A binder for this site on the anti-sigma factor antagonist from Negativicutes has to cope with mixed chemistry. The surface is mostly helical, and its hydrophobic side chains, which favor burial, lie beside charged ones that are costly to take out of water. The binder here is a nanobody. Every structure and outcome below comes from prediction, and nothing has been measured.

Target sequence: MHYGDKKEKNGSALTLTLIGKLSVLEAKELSKVVDEELSDVNDLTLDLKELTYVSSAGLRVLLTAQNIMDDAGGTMKLLNVSPFIMDVLKLTGFNKFMNIEN

Starting nanobody: EVQLVESGGGLVQPGGSLRLSCAASGFNAVIHKFYWVRQAPGKGLEWVSEINMRDGTSKYADSVEGRFTISRDNAKNTLYLQMNSLRPEDTAVYYCAKFLRIRGLGLYYFISRGQGTLVTVSS

Computed backbone of the complex, before any changes:
Amino acid sequence: MHYGDKKEKNGSALTLTLIGKLSVLEAKELSKVVDEELSDVNDLTLDLKELTYVSSAGLRVLLTAQNIMDDAGGTMKLLNVSPFIMDVLKLTGFNKFMNIEN
Amino acid sequence: EVQLVESGGGLVQPGGSLRLSCAASGFNAVIHKFYWVRQAPGKGLEWVSEINMRDGTSKYADSVEGRFTISRDNAKNTLYLQMNSLRPEDTAVYYCAKFLRIRGLGLYYFISRGQGTLVTVSS
């Protein structure tokens, strides 16, 4: 868990609130959370309301989480994606297969 | 750090068997999908098999189906490739690998692979 982030788990539903920048160091920490917490999760929500920046390393972790949830037969959704982060998702094409709910 | 270490390769005669191992460390392997790929001398990479570590669901390339069996031991964070009825054309360096997938585009990217283990099938 890195500085400013929150984790809320209720049964098989997990919400991670990401705050600030998802740069190389923060992406590594998020990768560890994803690796440790998704074994029993069917519904993953990433709340991006306060996320201001995402690096290529951060995008890789988001894609990894999506793949894990797909392989589990579950879902992942992104909430409250800012226009700036949405532009990044569009440039990479992630918006075409990730569930975004604003 | 994420690491994948292959072992179990060697020299074997046609019709023989080998069992390859891939030990994963630095991450929780059970929630991921893993692959065996191989590279014959002078050739590109060839997908051999895949396994969903969570539920054990497996798939095989046509060229190896019925002869190779992929399996896992989640307690040891290890996957295996049992290779039976080996043929000279199975000669290759075998890699255990993890890819990221972009759904709908059919694109695969290497995230990690080991150094490989050489399998030589020869008389």

Numbering runs sequentially along each chain, with no antibody scheme. Each variant is made from and compared with the parent sequence, meaning the best design up to that point.

The R101I/R103Q variant is predicted to be a far weaker binder than the parent sequence. In the parent's CDR3, Arg101 hydrogen bonds with target Asn67 and forms a salt bridge to target Asp71, while Arg103 pairs with target Asp70. The variant cannot be placed reliably on the target. Lost charge pairing is a plausible cause, but the two swaps cannot be judged separately.

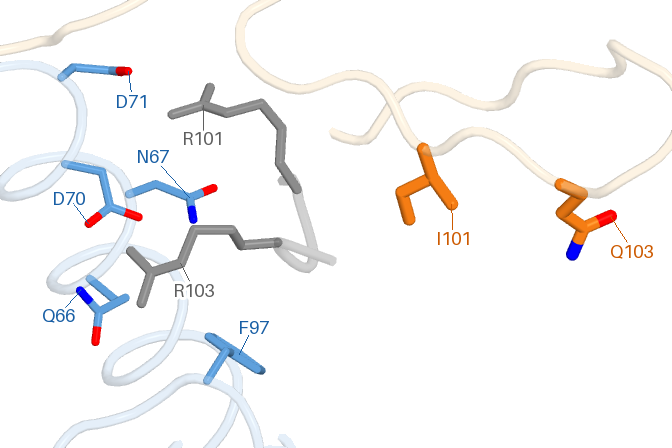
R101I/R103Q laid onto the parent's pose, with old side chains gray, new ones orange, and target residues including Asn67, Asp70 and Asp71 blue. These views use one predicted model apiece and draw its polar contacts as dashes; the text counts only contacts that most of the models share.

With I31L in place, the model has the target engaged better. This CDR1 residue keeps its contacts with target Asp35, Ser39 and Ile68 and now reaches Leu38 too, although binder Lys33 loses its salt bridge to target Asp71. Leucine branches one carbon farther from the backbone than isoleucine, which probably suits this patch. I31L joins the parent sequence.

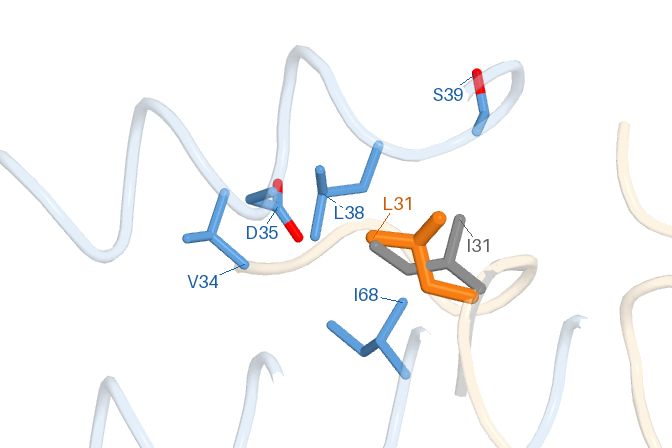
I31L beside target Asp35, Leu38, Ser39 and Ile68.

The F27H variant is expected to bind much less tightly. Phe27 in CDR1 only grazes target Asp35, yet with histidine no dependable complex emerges. The contacts do not explain this; the phenyl ring may support the loop's own shape.

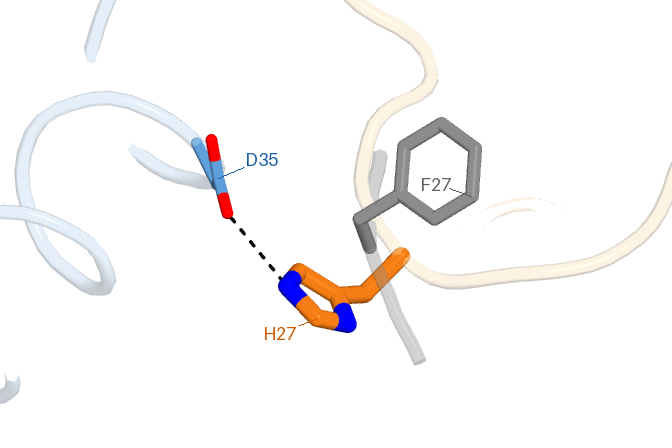
F27H near target Asp35.

For I111D, the predicted strength of binding grows. Ile111 in CDR3 has no lasting contact with the target, whereas Asp111 engages target Arg60 through a salt bridge and a backbone hydrogen bond. Giving that positive charge a partner likely accounts for the gain, and the swap is carried forward alongside I31L.

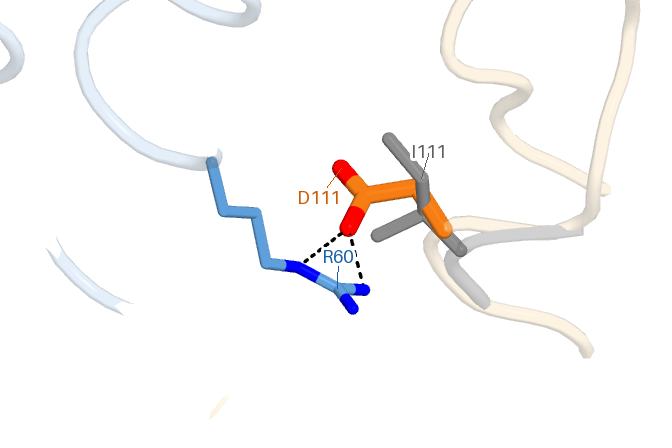
I111D with target Arg60.

H32F gives a weaker binder in the model. His32 in CDR1 rests against target Ile68, and phenylalanine keeps that contact while adding Thr64. Binder Arg54 also gains contacts at target Leu38 and Ser39. These additions do not explain the drop, though histidine's smaller, polar ring may be the better match.

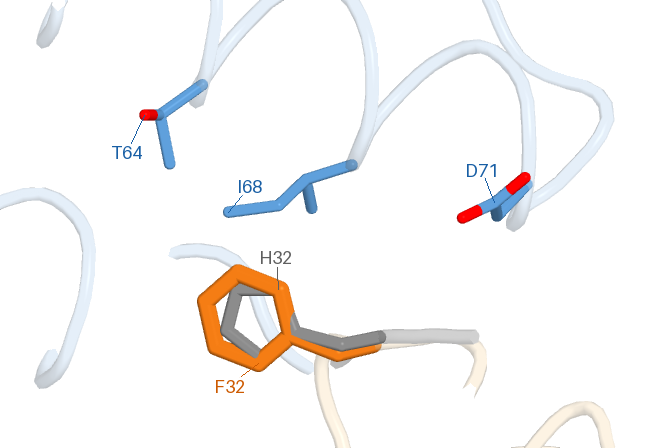
H32F among target Thr64, Ile68 and Asp71.

With H32G, predicted engagement is far worse than for the parent sequence. Glycine removes the ring that lies against target Ile68, and the nanobody's position becomes uncertain. An empty space and a more flexible CDR1 could both contribute.

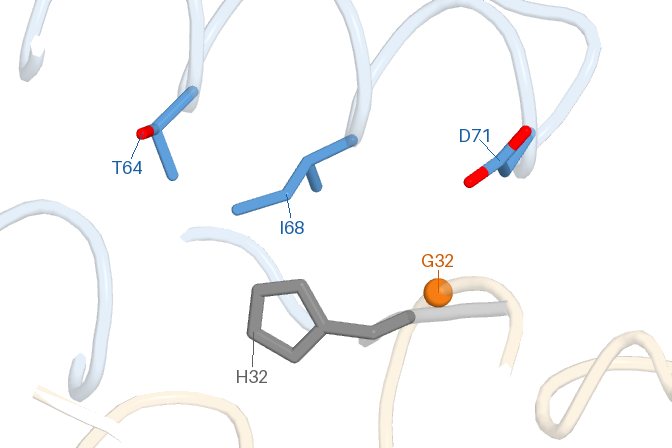
H32G overlaid on the parent's pose, with target Thr64, Ile68 and Asp71.

The R54L variant should, by prediction, bind much less tightly. Arg54 in CDR2 hydrogen bonds to the backbone of target Ser39 and leans on target Ala72. Leucine offers a hydrophobic surface but no side-chain donor, which may be why the model finds no convincing arrangement.

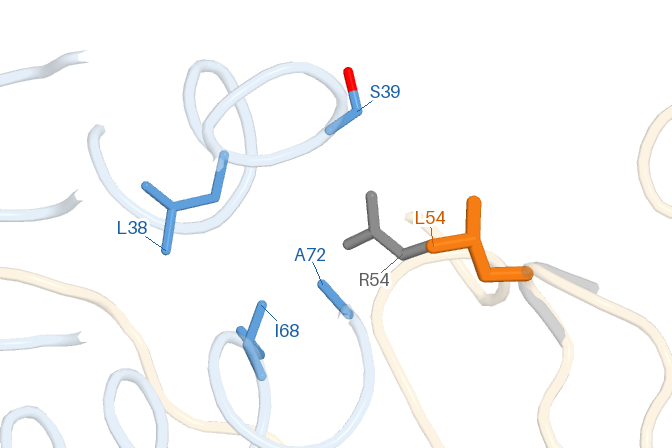
R54L on the parent's pose, near target Leu38, Ser39 and Ala72.

For L31R, computed binding strength shrinks sharply, and no clear binding mode remains. Binder Leu31 sits against target Leu38 and Ile68, so the swap probably forces a long, charged group into a partly hydrophobic space. Having target Asp35 nearby does not appear to compensate.

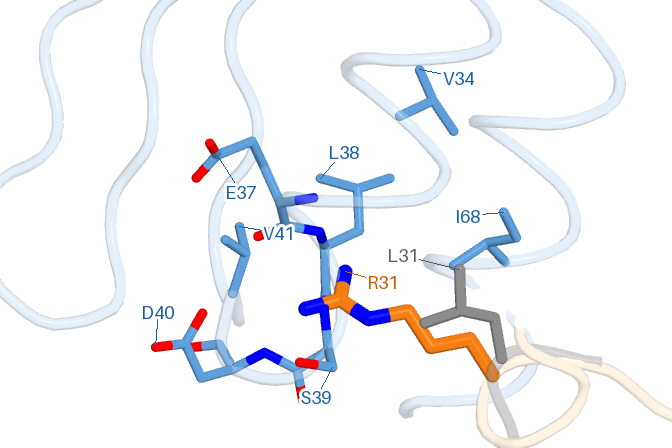
L31R superimposed on the parent's pose, with target Val34, Leu38, Ser39 and Ile68.

The R54I variant is modelled as a far weaker binder, without a trustworthy placement on the target. Like leucine, isoleucine cannot reproduce the arginine's hydrogen bond to the backbone of target Ser39. The two results suggest that this CDR2 position needs reach and a polar tip.

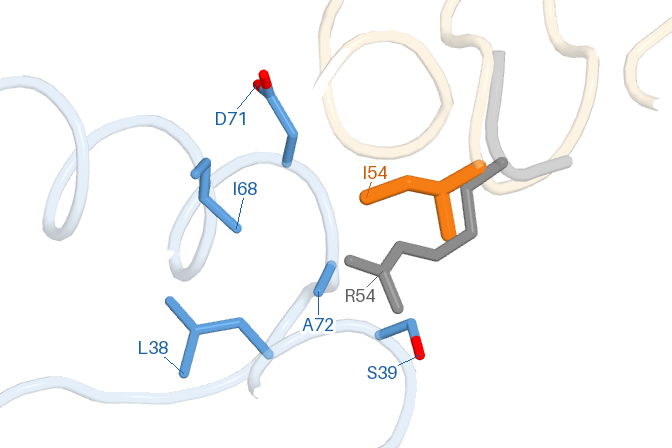
R54I laid onto the parent's pose, near target Ser39, Asp71 and Ala72.

With K33R/N52H in place, the target is predicted to be engaged less well. In CDR1, Arg33 turns a simple contact with target Asp71 into a salt bridge. In CDR2, His52 merely touches that aspartate, where Asn52 hydrogen bonds to its backbone, and binder Arg54 loses contact with target Ala72. The CDR2 losses may outweigh the new ion pair, but neither swap is tested alone.

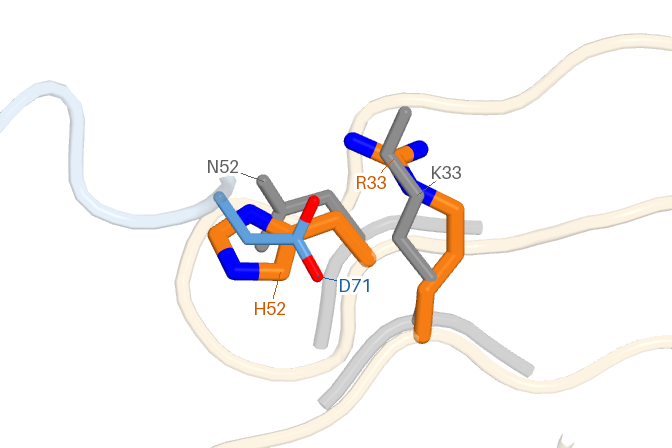
K33R/N52H around target Asp71.

The L31I/L100N variant is expected to hold the target far less tightly. Going back to Ile31 gives up target Leu38. In CDR3, Leu100 spans target Arg60, Leu63 and Thr64, while Asn100 keeps only Leu63, and binder Asp111 loses its salt bridge. New contacts from binder Asn28 and Arg54 do not make up the difference. Isoleucine has already ranked below leucine at 31, and a polar amide at 100 plausibly adds to the cost.

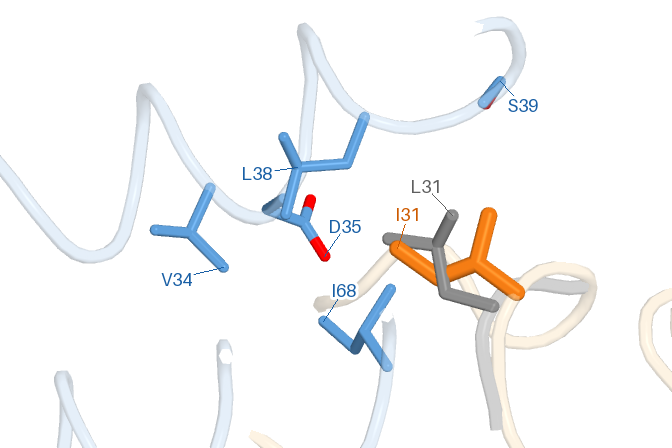
The L31I swap with target Asp35, Leu38, Ser39 and Ile68.

For H32L, modelled binding strength falls steeply. Leucine might seem a natural partner for target Ile68, which His32 contacts, yet the complex is no longer well defined. Taken with phenylalanine and glycine, this suggests that histidine's shape or polarity matters more here than hydrophobicity.

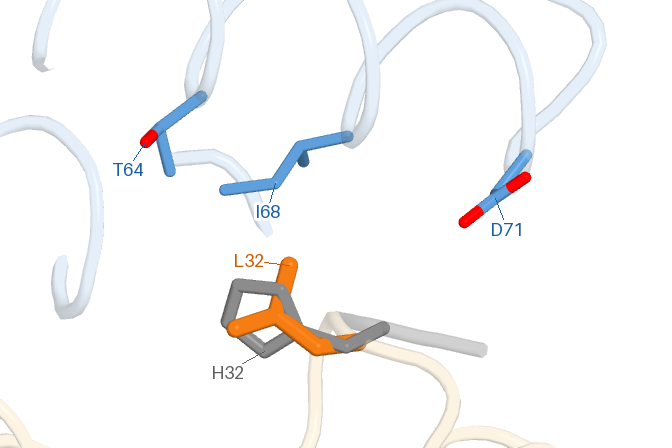
H32L next to target Thr64, Ile68 and Asp71.

L100S yields a much weaker predicted binder. The leucine's broad contact with target Arg60, Leu63 and Thr64 dwindles to a light brush against Leu63 and Asn67. Binder Asn28, Lys33 and Arg101 gain interactions without rescuing the variant. As a single swap, this points more directly to a need for hydrophobic bulk at 100.

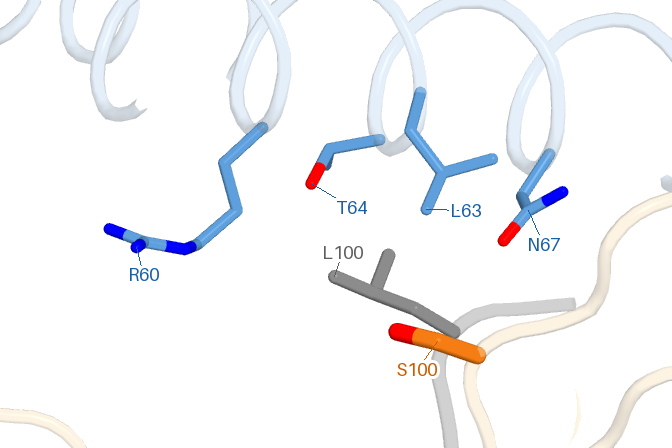
L100S facing target Arg60, Leu63, Thr64 and Asn67.

With L31V, computed engagement is worse than for the parent sequence. Valine touches the same target residues as leucine, but its CDR1 neighbors adjust: Asn28 loses its backbone hydrogen bond to target Asp35, His32 gains a hydrogen bond to that aspartate, and Lys33 regains its salt bridge to target Asp71. The shorter side chain may keep its contacts at the price of a less favorable loop position.

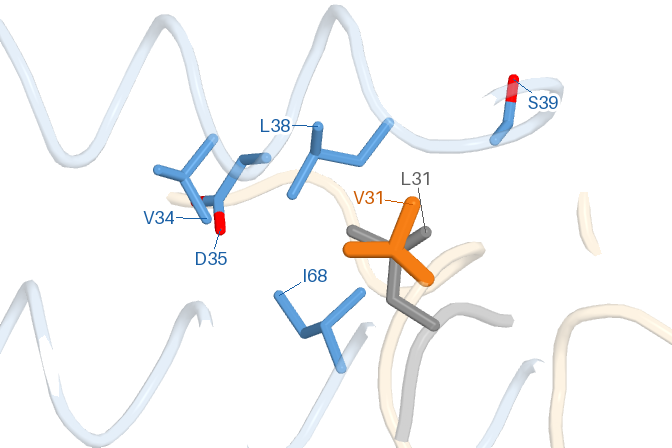
L31V among target Asp35, Leu38, Ser39 and Ile68.

The L105M variant is predicted to bind about as well as the parent sequence. Leu105 in CDR3 only skims target Thr92, Gly93 and Lys96, and methionine makes no consistent contact. The position seems peripheral, and the parent keeps leucine.

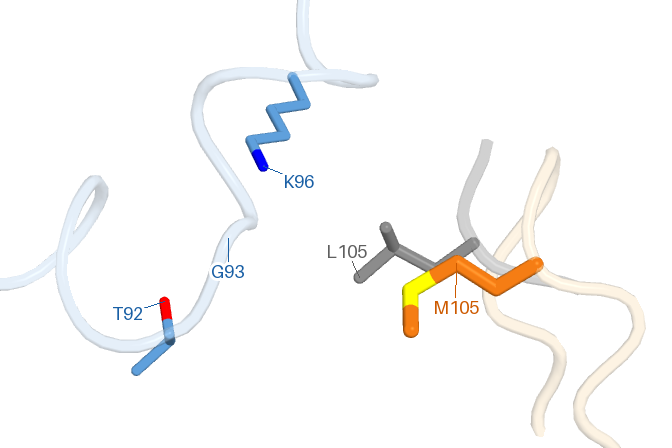
L105M near target Thr92, Gly93 and Lys96.

For K33R/R103L, the computed strength of binding rises. Where Lys33 simply touches target Asp71, Arg33 forms a salt bridge and a backbone hydrogen bond. Leu103 gives up the salt bridge to target Asp70 and hardly contacts it, while binder Arg101 gains a hydrogen bond to the backbone of target Asn67. A better hold around Asp71 and Asn67 may outweigh the lost pair, though the credit cannot be divided. Both swaps enter the parent sequence.

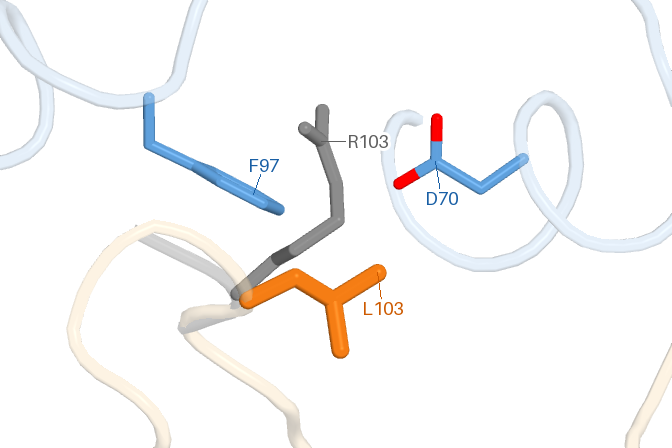
The R103L swap with target Asp70 and Phe97.

The R101Y variant comes out as a weaker binder in the prediction. Tyrosine preserves this CDR3 position's hydrogen bonds and contact with target Asn67, but replaces the salt bridge to target Asp71 with a neutral hydrogen bond. With so much retained, the missing positive charge is the likeliest explanation.

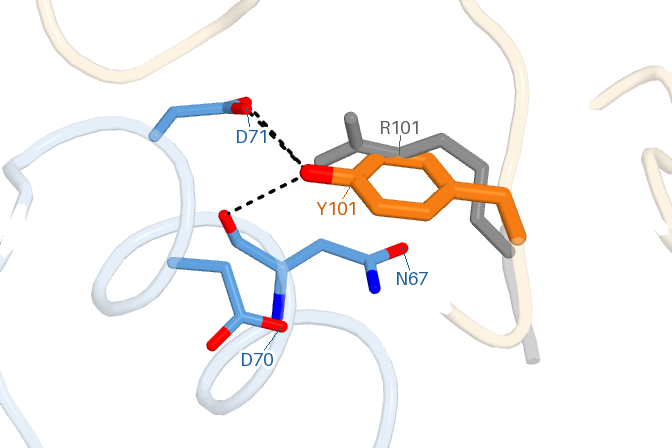
R101Y beside target Asn67, Asp70 and Asp71.

With I102K in place, modelled engagement is far worse, and the nanobody has no reliable docking position. Ile102 in CDR3 nestles against target Leu63 and Phe97. Lysine would bring a charge into that hydrophobic patch, presumably shedding water with little in return.

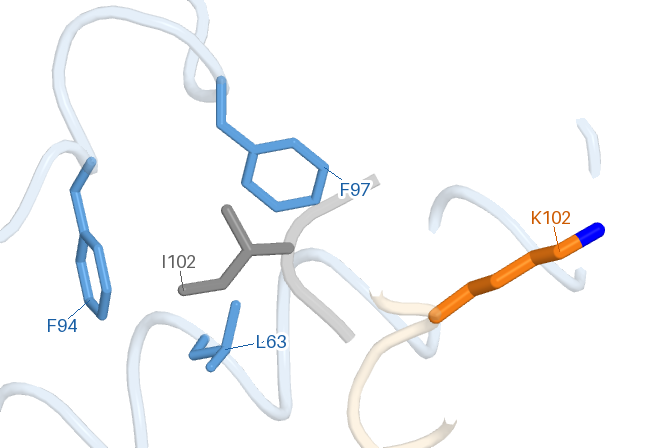
I102K overlaid on the parent's pose, with target Leu63, Phe94 and Phe97.

The best design overall is I31L/K33R/R103L/I111D. It is predicted to bind far better than the starting nanobody, and its interface is modelled with confidence.

Final sequence: EVQLVESGGGLVQPGGSLRLSCAASGFNAVLHRFYWVRQAPGKGLEWVSEINMRDGTSKYADSVEGRFTISRDNAKNTLYLQMNSLRPEDTAVYYCAKFLRILGLGLYYFDSRGQGTLVTVSS

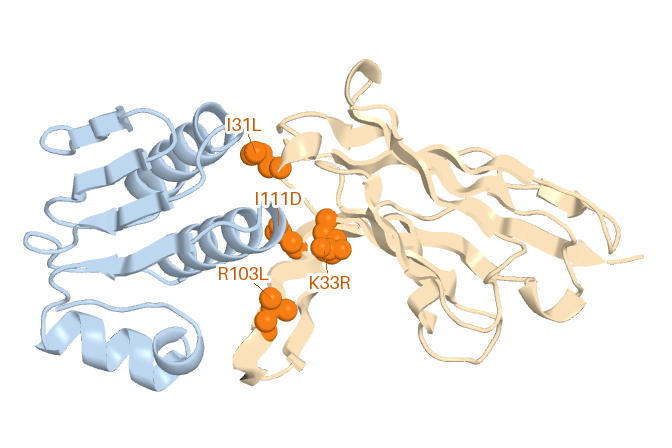
The final complex, with the target pale blue, the binder pale orange and side chains that differ from the start as orange spheres.

The predictions favor a binder with well-fitted aliphatic side chains on the target's hydrophobic patches: leucine at 31 against target Leu38 and Ile68, leucine at 100 across target Arg60, Leu63 and Thr64, and isoleucine at 102 against target Leu63 and Phe97. Shape matters, since even isoleucine and valine rank below leucine at 31.

Around these, the model prefers specific polar partners. Binder Asp111 pairs with target Arg60, and binder Arg54 reaches the backbone of target Ser39. Target Asp71 is held by binder Arg101, Asn52 and Arg33, the last favored in combination with Leu103. Binder Arg101 also hydrogen bonds with target Asn67, while a salt bridge to target Asp70 appears dispensable in that combination.

The swaps to avoid, on these predictions, put a positive charge at binder position 31 or 102, a small polar residue at 100, an aliphatic one at 54 or a neutral one at 101. Binder His32 and Phe27 are also best kept, however modest their direct contacts look.